# Designing a minibinder against YceD

The target is the large ribosomal RNA subunit accumulation protein YceD, from Chromatiaceae.

Target sequence: MSASLPERLDPWRAAQAARVFTGTIELARLPRLAEAVLGLAPLAQGKAEVCYRLAFERDPRGRVRVFGDVDAVLRLPCQRCLGEVAVAVSAPLRLALVRSEQQAEQLDETLDPVLVEDDEPVQPLDWIEDELLLAIPAVPRHAPGECEAPVSTDASPPESEPLLETTPERDNPFAILASLKSRGRDDEG

Starting binder sequence: GFFEDLTALLLQLIANLRLIIAAIEDSRRTSSGYRKKRNAKFIMATLSRMRRYFRNFLRKHFQ

Folding the sequences together gives this model.
Amino acid sequence: MSASLPERLDPWRAAQAARVFTGTIELARLPRLAEAVLGLAPLAQGKAEVCYRLAFERDPRGRVRVFGDVDAVLRLPCQRCLGEVAVAVSAPLRLALVRSEQQAEQLDETLDPVLVEDDEPVQPLDWIEDELLLAIPAVPRHAPGECEAPVSTDASPPESEPLLETTPERDNPFAILASLKSRGRDDEG
Amino acid sequence: GFFEDLTALLLQLIANLRLIIAAIEDSRRTSSGYRKKRNAKFIMATLSRMRRYFRNFLRKHFQ
Repeated sequence: MSASLPERLDPWRAAQAARVFTGTIELARLPRLAEAVLGLAPLAQGKAEVCYRLAFERDPRGRVRVFGDVDAVLRLPCQRCLGEVAVAVSAPLRLALVRSEQQAEQLDETLDPVLVEDDEPVQPLDWIEDELLLAIPAVPRHAPGECEAPVSTDASPPESEPLLETTPERDNPFAILASLKSRGRDDEG
Repeated sequence: GFFEDLTALLLQLIANLRLIIAAIEDSRRTSSGYRKKRNAKFIMATLSRMRRYFRNFLRKHFQ
């Protein structure tokens, strides 16, 4: 019912034909994402790949819009324990092709602009990669209780506090800075 | 609450700015016209997304 996504396509023809593209993409085809994550983990029943669905349509003014979803499980460093965490992301894709920044500013606020020039084929893998880059959580972490900060010479009381998601006694305003430092680990000396 | 939401917003904006900076750096290093155009489009899209995040935060807490 749907076709694999071509590497280059004419968005005007795809929208005229109301094309829908579904499929999967290996991480190796998304080089910016490959540099930003440790890897991919399998989606539920599938391989460790990115899943997508992109539907092209025309809006009432004849402009091209693209709606869809991009799904993946990203392997990222946990910012609490510095081990690996698998983060499932599902990013909606709501694009409107525009020819100028003025058109972009006039878009409905739920649409993301894509600037295109006349006769320019588009490369929708770039859109998929962009959405996934933007979906990477700012501070990836295991769920509360699934990990602990690395143990140090400070003998913390075991277990009972980590359930704490950590105590409000650590509501020291600088505790956030300590969390950020643990990502960079020993740079502070 | 308000301060938790504000912290999450600021962290997300910082992460997005780091992606924009990475795209700028890539554009300075590459001779590929394609990559320069892709990076410019990514920067524009990311800025638009950041504006939406900020607007949604204001609506939640000041409307």

All the structures and binding effects described here are computed predictions, not measurements.

## 1. What does Leu11→Arg + Tyr34→His do to the starting binder?

The variant is predicted to bind much more weakly, and the model cannot place it reliably. Leu11, in the binder's first helix, grazes the target's Ala138 and Val139. Tyr34, in the second, hydrogen-bonds to the target's Gln123 and Asp126. Arginine may sit poorly beside nonpolar residues, or histidine may be too short, but we cannot separate these effects. The starting design remains the baseline.

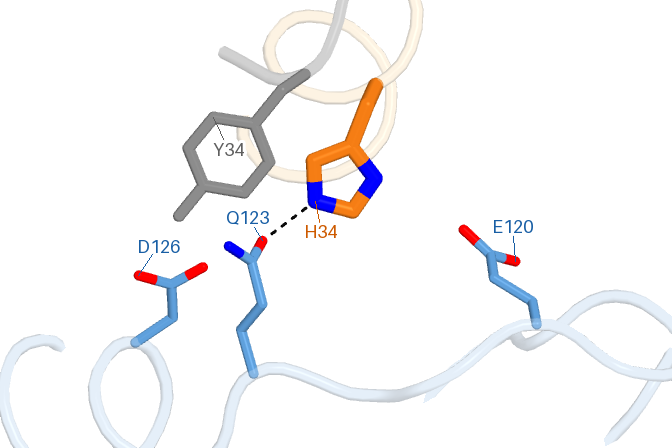
Tyr34→His near the target's Glu120, Gln123 and Asp126, with the old side chain gray, the new one orange and target residues blue. Throughout, dashed lines are the polar contacts of just the one model drawn; the text counts only contacts that most of the models share.

## 2. How does Gln12→Tyr fare?

Predicted binding is much weaker, so the change is dropped. Gln12, in the first helix, only brushes the target's Leu134 and Ala138, yet with tyrosine no dependable pose emerges. Perhaps the rigid ring lacks room.

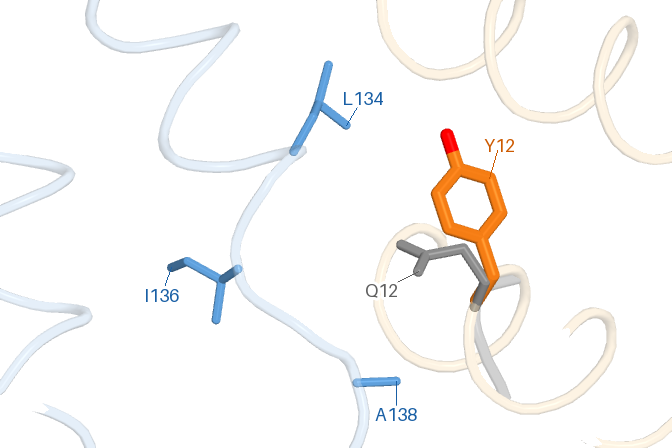
Gln12→Tyr, laid onto the earlier pose, near the target's Leu134, Ile136 and Ala138.

## 3. What follows from Thr46→Ile?

This design is predicted to bind much more tightly and becomes the baseline. Thr46, in the second helix, rests against the target's Leu134. Swapping its hydroxyl for hydrocarbon plausibly suits that nonpolar neighbour. However, the binder shifts and Ile46 makes only faint contact with Leu134, so the contacts do not explain the gain.

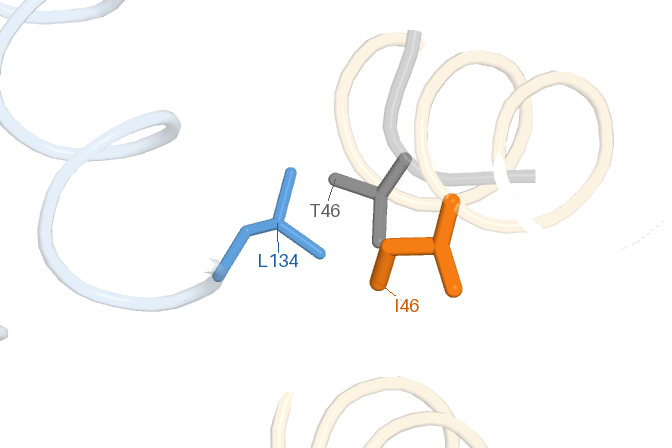
Thr46→Ile beside the target's Leu134.

## 4. What about Ala8→Glu + Arg52→Thr?

The pair is predicted to bind much more weakly, with no reliable placement, and is discarded. Ala8, in the first helix, has no lasting target contact. Arg52, in the second, forms a salt bridge with the target's Asp112 and a hydrogen bond to the backbone of Glu109. Threonine lacks that charge and reach, making it the likelier cause, though this trial cannot isolate it.

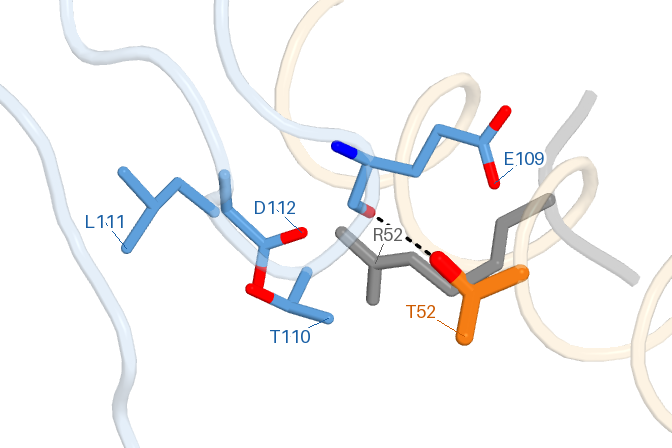
Arg52→Thr near the target's Glu109, Thr110, Leu111 and Asp112.

## 5. Where does Arg38→Gln + Arg59→Lys lead?

Binding is predicted to be weaker, and the baseline stands. In the second helix, Arg38 lies against the target's Asp126 and its similarly charged Arg32. Glutamine keeps that packing, removes the like charge and hydrogen-bonds to Asp126, while Lys59 preserves Arg59's salt bridge with the target's Glu109. Elsewhere, though, the binder's Lys41 loses its salt bridge with the target's Glu120. That may contribute, but the contacts offer no clear explanation.

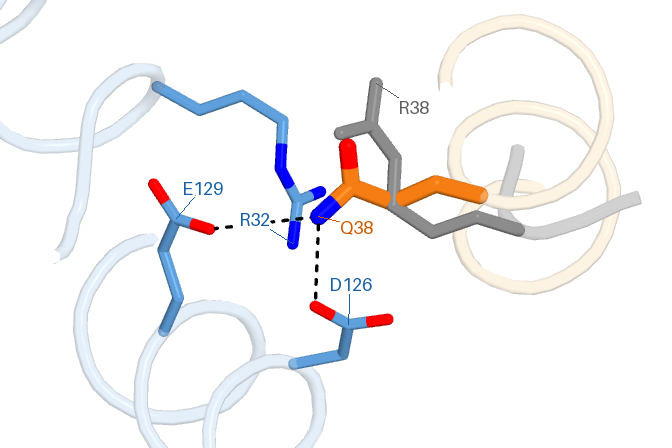
Arg38→Gln near the target's Arg32, Asp126 and Glu129.

## 6. What happens with Tyr34→Arg + Lys41→Arg?

Predicted binding is about the same, so neither change is kept. Arg34 retains tyrosine's packing and hydrogen bond with the target's Gln123, and meets Asp126 through a salt bridge instead of a hydrogen bond. Arg41, like lysine, reaches the target's Glu120 and the backbone of Leu115. Long hydrogen-bond donors appear able to stand in for one another here.

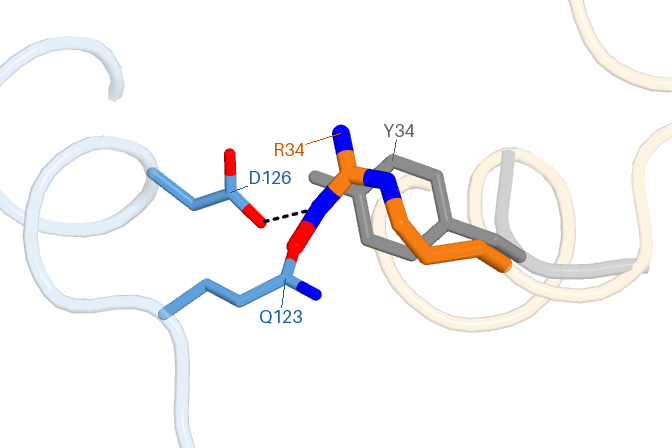
Tyr34→Arg beside the target's Gln123 and Asp126.

## 7. What is the effect of Arg49→Asp?

The variant is predicted to bind much more weakly and is set aside. Arg49, in the second helix, forms salt bridges with the target's Asp112 and Glu131. With aspartate, the model finds no convincing pose, probably because a negative charge now faces those acids.

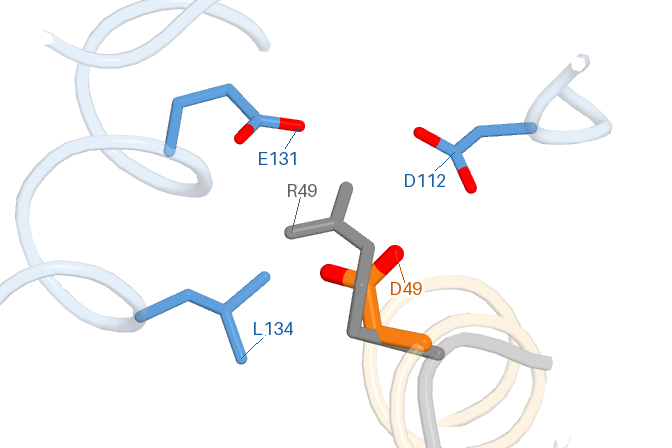
Arg49→Asp, laid onto the earlier pose, near the target's Asp112, Glu131 and Leu134.

## 8. How does Arg52→Ile turn out?

Much weaker binding is predicted, without a trustworthy pose, and arginine stays. Isoleucine can neither pair with the target's Asp112 nor donate a side-chain hydrogen bond to the Glu109 backbone. This change stands alone, so it supports our suspicion from trial 4 that position 52 needs arginine's charge and reach.

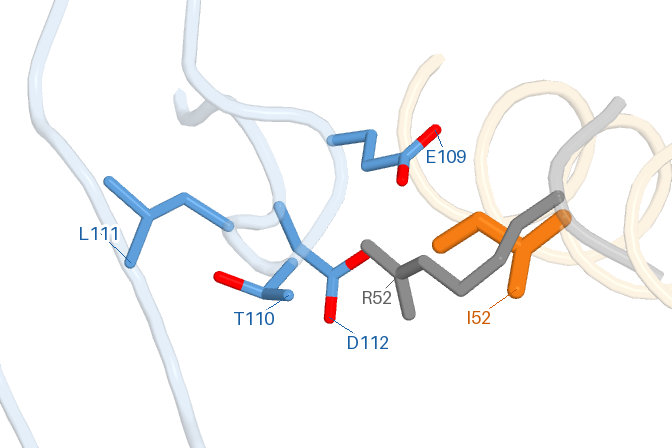
Arg52→Ile, laid onto the earlier pose, near the target's Glu109, Thr110, Leu111 and Asp112.

## 9. What comes of Lys41→Asn + Lys60→Gln?

Predicted binding hardly moves, and the baseline is retained. Asn41 gives up the salt bridge with the target's Glu120, but keeps the hydrogen bond to the Leu115 backbone and nestles against Val114 and Leu115. Position 60, late in the second helix, has no persistent target contact either way. The Glu120 bridge thus seems replaceable, which makes it a doubtful explanation for trial 5.

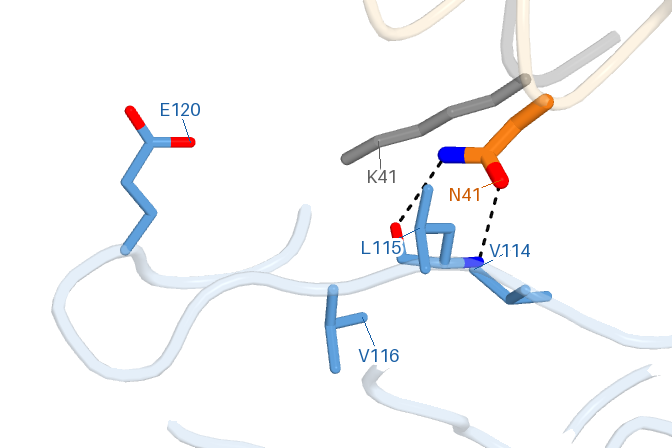
Lys41→Asn near the target's Val114, Leu115, Val116 and Glu120.

## 10. And Arg59→Tyr?

The variant is predicted to bind about as tightly and is not adopted. Arg59's salt bridge with the target's Glu109 disappears, and tyrosine finds no stable partner. This bridge near the helix end may be worth little, as is common for charge pairs exposed to water.

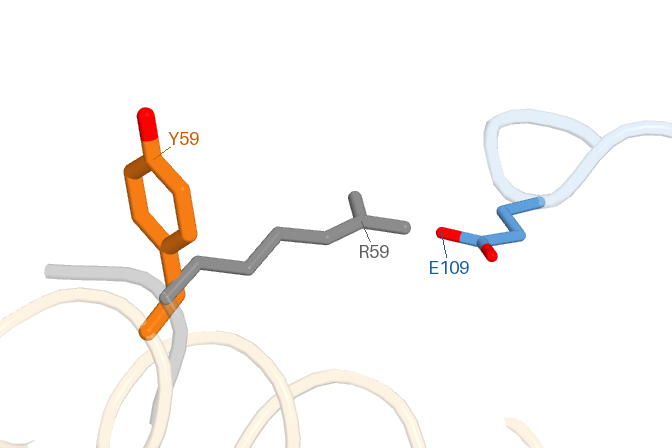
Arg59→Tyr near the target's Glu109.

## 11. What does Asn16→Phe + Ala45→Arg bring?

The pair is predicted to bind more tightly and joins Ile46 in the baseline. In the first helix, Asn16 only skims the target's Leu134, whereas phenylalanine packs against it. In the second, Ala45 has no regular target contact, but arginine forms salt bridges with the target's Asp112, Asp130 and Glu131 and hydrogen-bonds to the Trp127 backbone. The pose also shifts, bringing the binder's Arg52 against the target's Thr110. A ring on leucine and a positive charge among acids both make chemical sense, but neither can take sole credit.

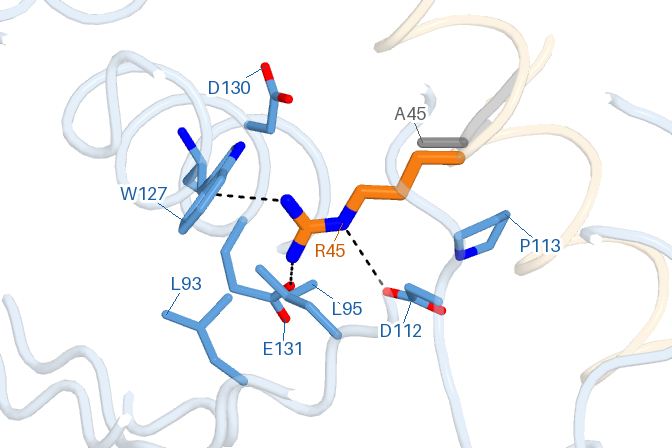
Ala45→Arg near the target's Asp112, Trp127, Asp130 and Glu131.

## 12. What does Arg29→Glu do?

Predicted binding is essentially unchanged, and Arg29 stays. This first-helix arginine lies against the target's Arg185 and hydrogen-bonds to its backbone. Glutamate holds no steady contact, so that attachment to the target's tail appears dispensable.

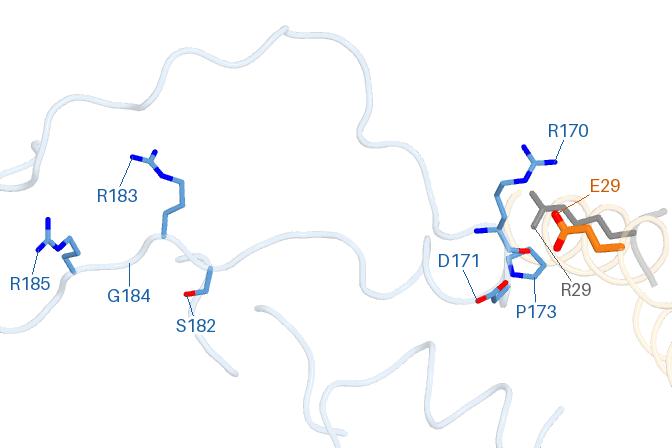
Arg29→Glu near the target's Arg183, Gly184 and Arg185.

## 13. How does Arg59→Phe compare?

It is predicted to bind about as tightly as the baseline, which we keep. Like tyrosine, phenylalanine forfeits the bridge to the target's Glu109 without replacing it. The binder's Arg52 also stops packing against the target's Thr110, apparently at little cost.

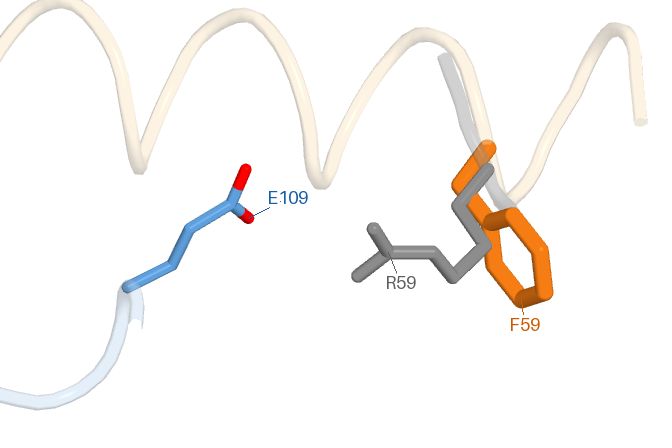
Arg59→Phe near the target's Glu109.

## 14. What results from Met44→Arg + Ser48→Arg?

Predicted binding stays level, and the pair is left out. In the second helix, Met44 packs against the target's Glu101, Pro113 and Leu115, while Arg44 merely grazes Glu101 and Leu115. Arg48 rests on the target's Pro113, as serine does. Elsewhere, the binder's Arg45 loses its packing on the target's Asp112, and Arg52 its hydrogen bond to the Leu111 backbone. Neither new arginine forms a salt bridge, suggesting that added charge needs a well-placed partner.

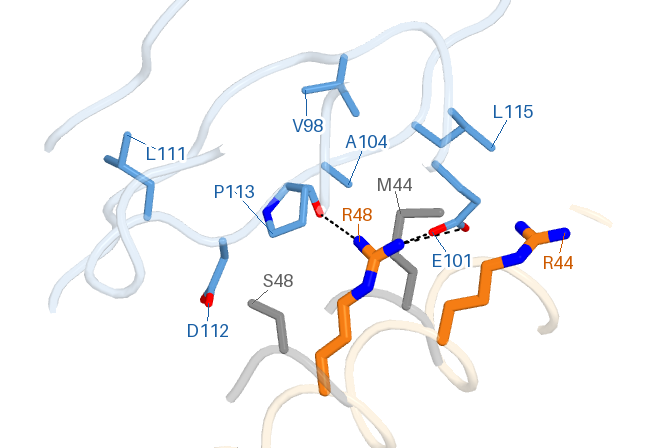
Met44→Arg + Ser48→Arg near the target's Glu101, Pro113 and Leu115.

## 15. What about Asp26→Tyr + Arg29→Asp?

This variant is predicted to bind more weakly and is not carried forward. In the first helix, Asp26 has no consistent target contact, and tyrosine just brushes the target's Glu35. Asp29 loses the contacts with the target's Arg185, but so did Glu29 without penalty. The contacts leave this decline unexplained, and either change could be responsible.

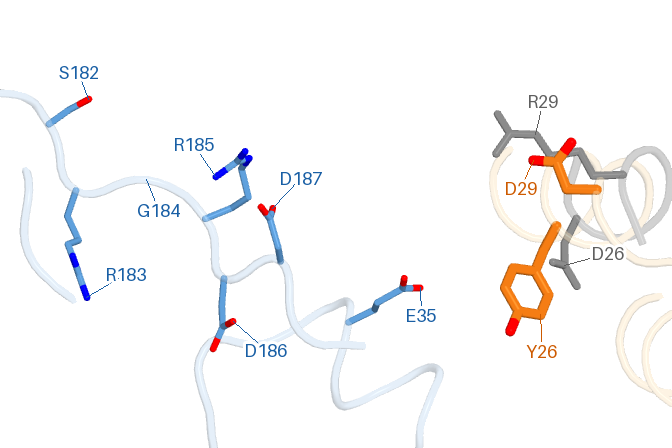
Asp26→Tyr + Arg29→Asp near the target's Glu35, Arg185 and Asp186.

## 16. What happens with Arg59→Lys alone?

No real difference in binding is predicted, so the baseline holds. This time lysine makes no lasting contact with the target's Glu109, again suggesting that the bridge is optional. That points toward Arg38→Gln as the cost in trial 5, although the baseline has since changed.

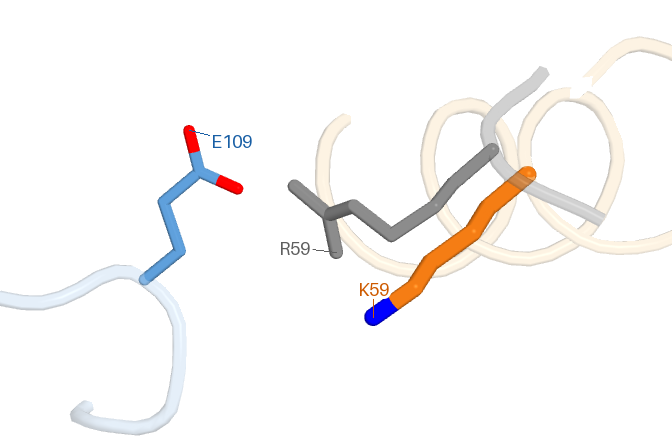
Arg59→Lys near the target's Glu109.

## What does this target want from a binder?

The best design carries Asn16→Phe + Ala45→Arg + Thr46→Ile. It is predicted to bind much more tightly than the start, with a confidently modelled interface.

Final binder sequence: GFFEDLTALLLQLIAFLRLIIAAIEDSRRTSSGYRKKRNAKFIMRILSRMRRYFRNFLRKHFQ

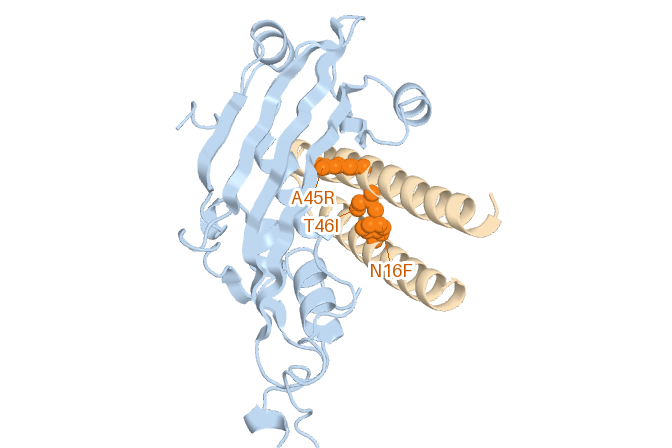
The final complex, with the target pale blue, the binder pale orange and the side chains that differ from the start as orange spheres.

The predictions favor positive side chains on the second helix that reach the target's acidic cluster of Asp112, Asp130 and Glu131. The binder's Arg49 and Arg52 have the clearest support, and Arg45 joins them.

They also favor nonpolar side chains around the target's Leu133, Leu134, Ala138 and Val139, supplied by the binder's Leu11, Ala15, Phe16, Leu19 and Phe42. Isoleucine is strongly preferred to threonine at position 46, despite its light contact.

Binder positions 34 and 41 appear to accept several hydrogen-bond donors, position 59 is permissive, and position 29 tolerates glutamate. The changes to avoid are an acid at 49, a short uncharged side chain at 52 and tyrosine at 12. Arg11, His34, Glu8, Gln38, Tyr26 and Asp29 call for caution, though each appears only as part of a pair predicted to bind more weakly.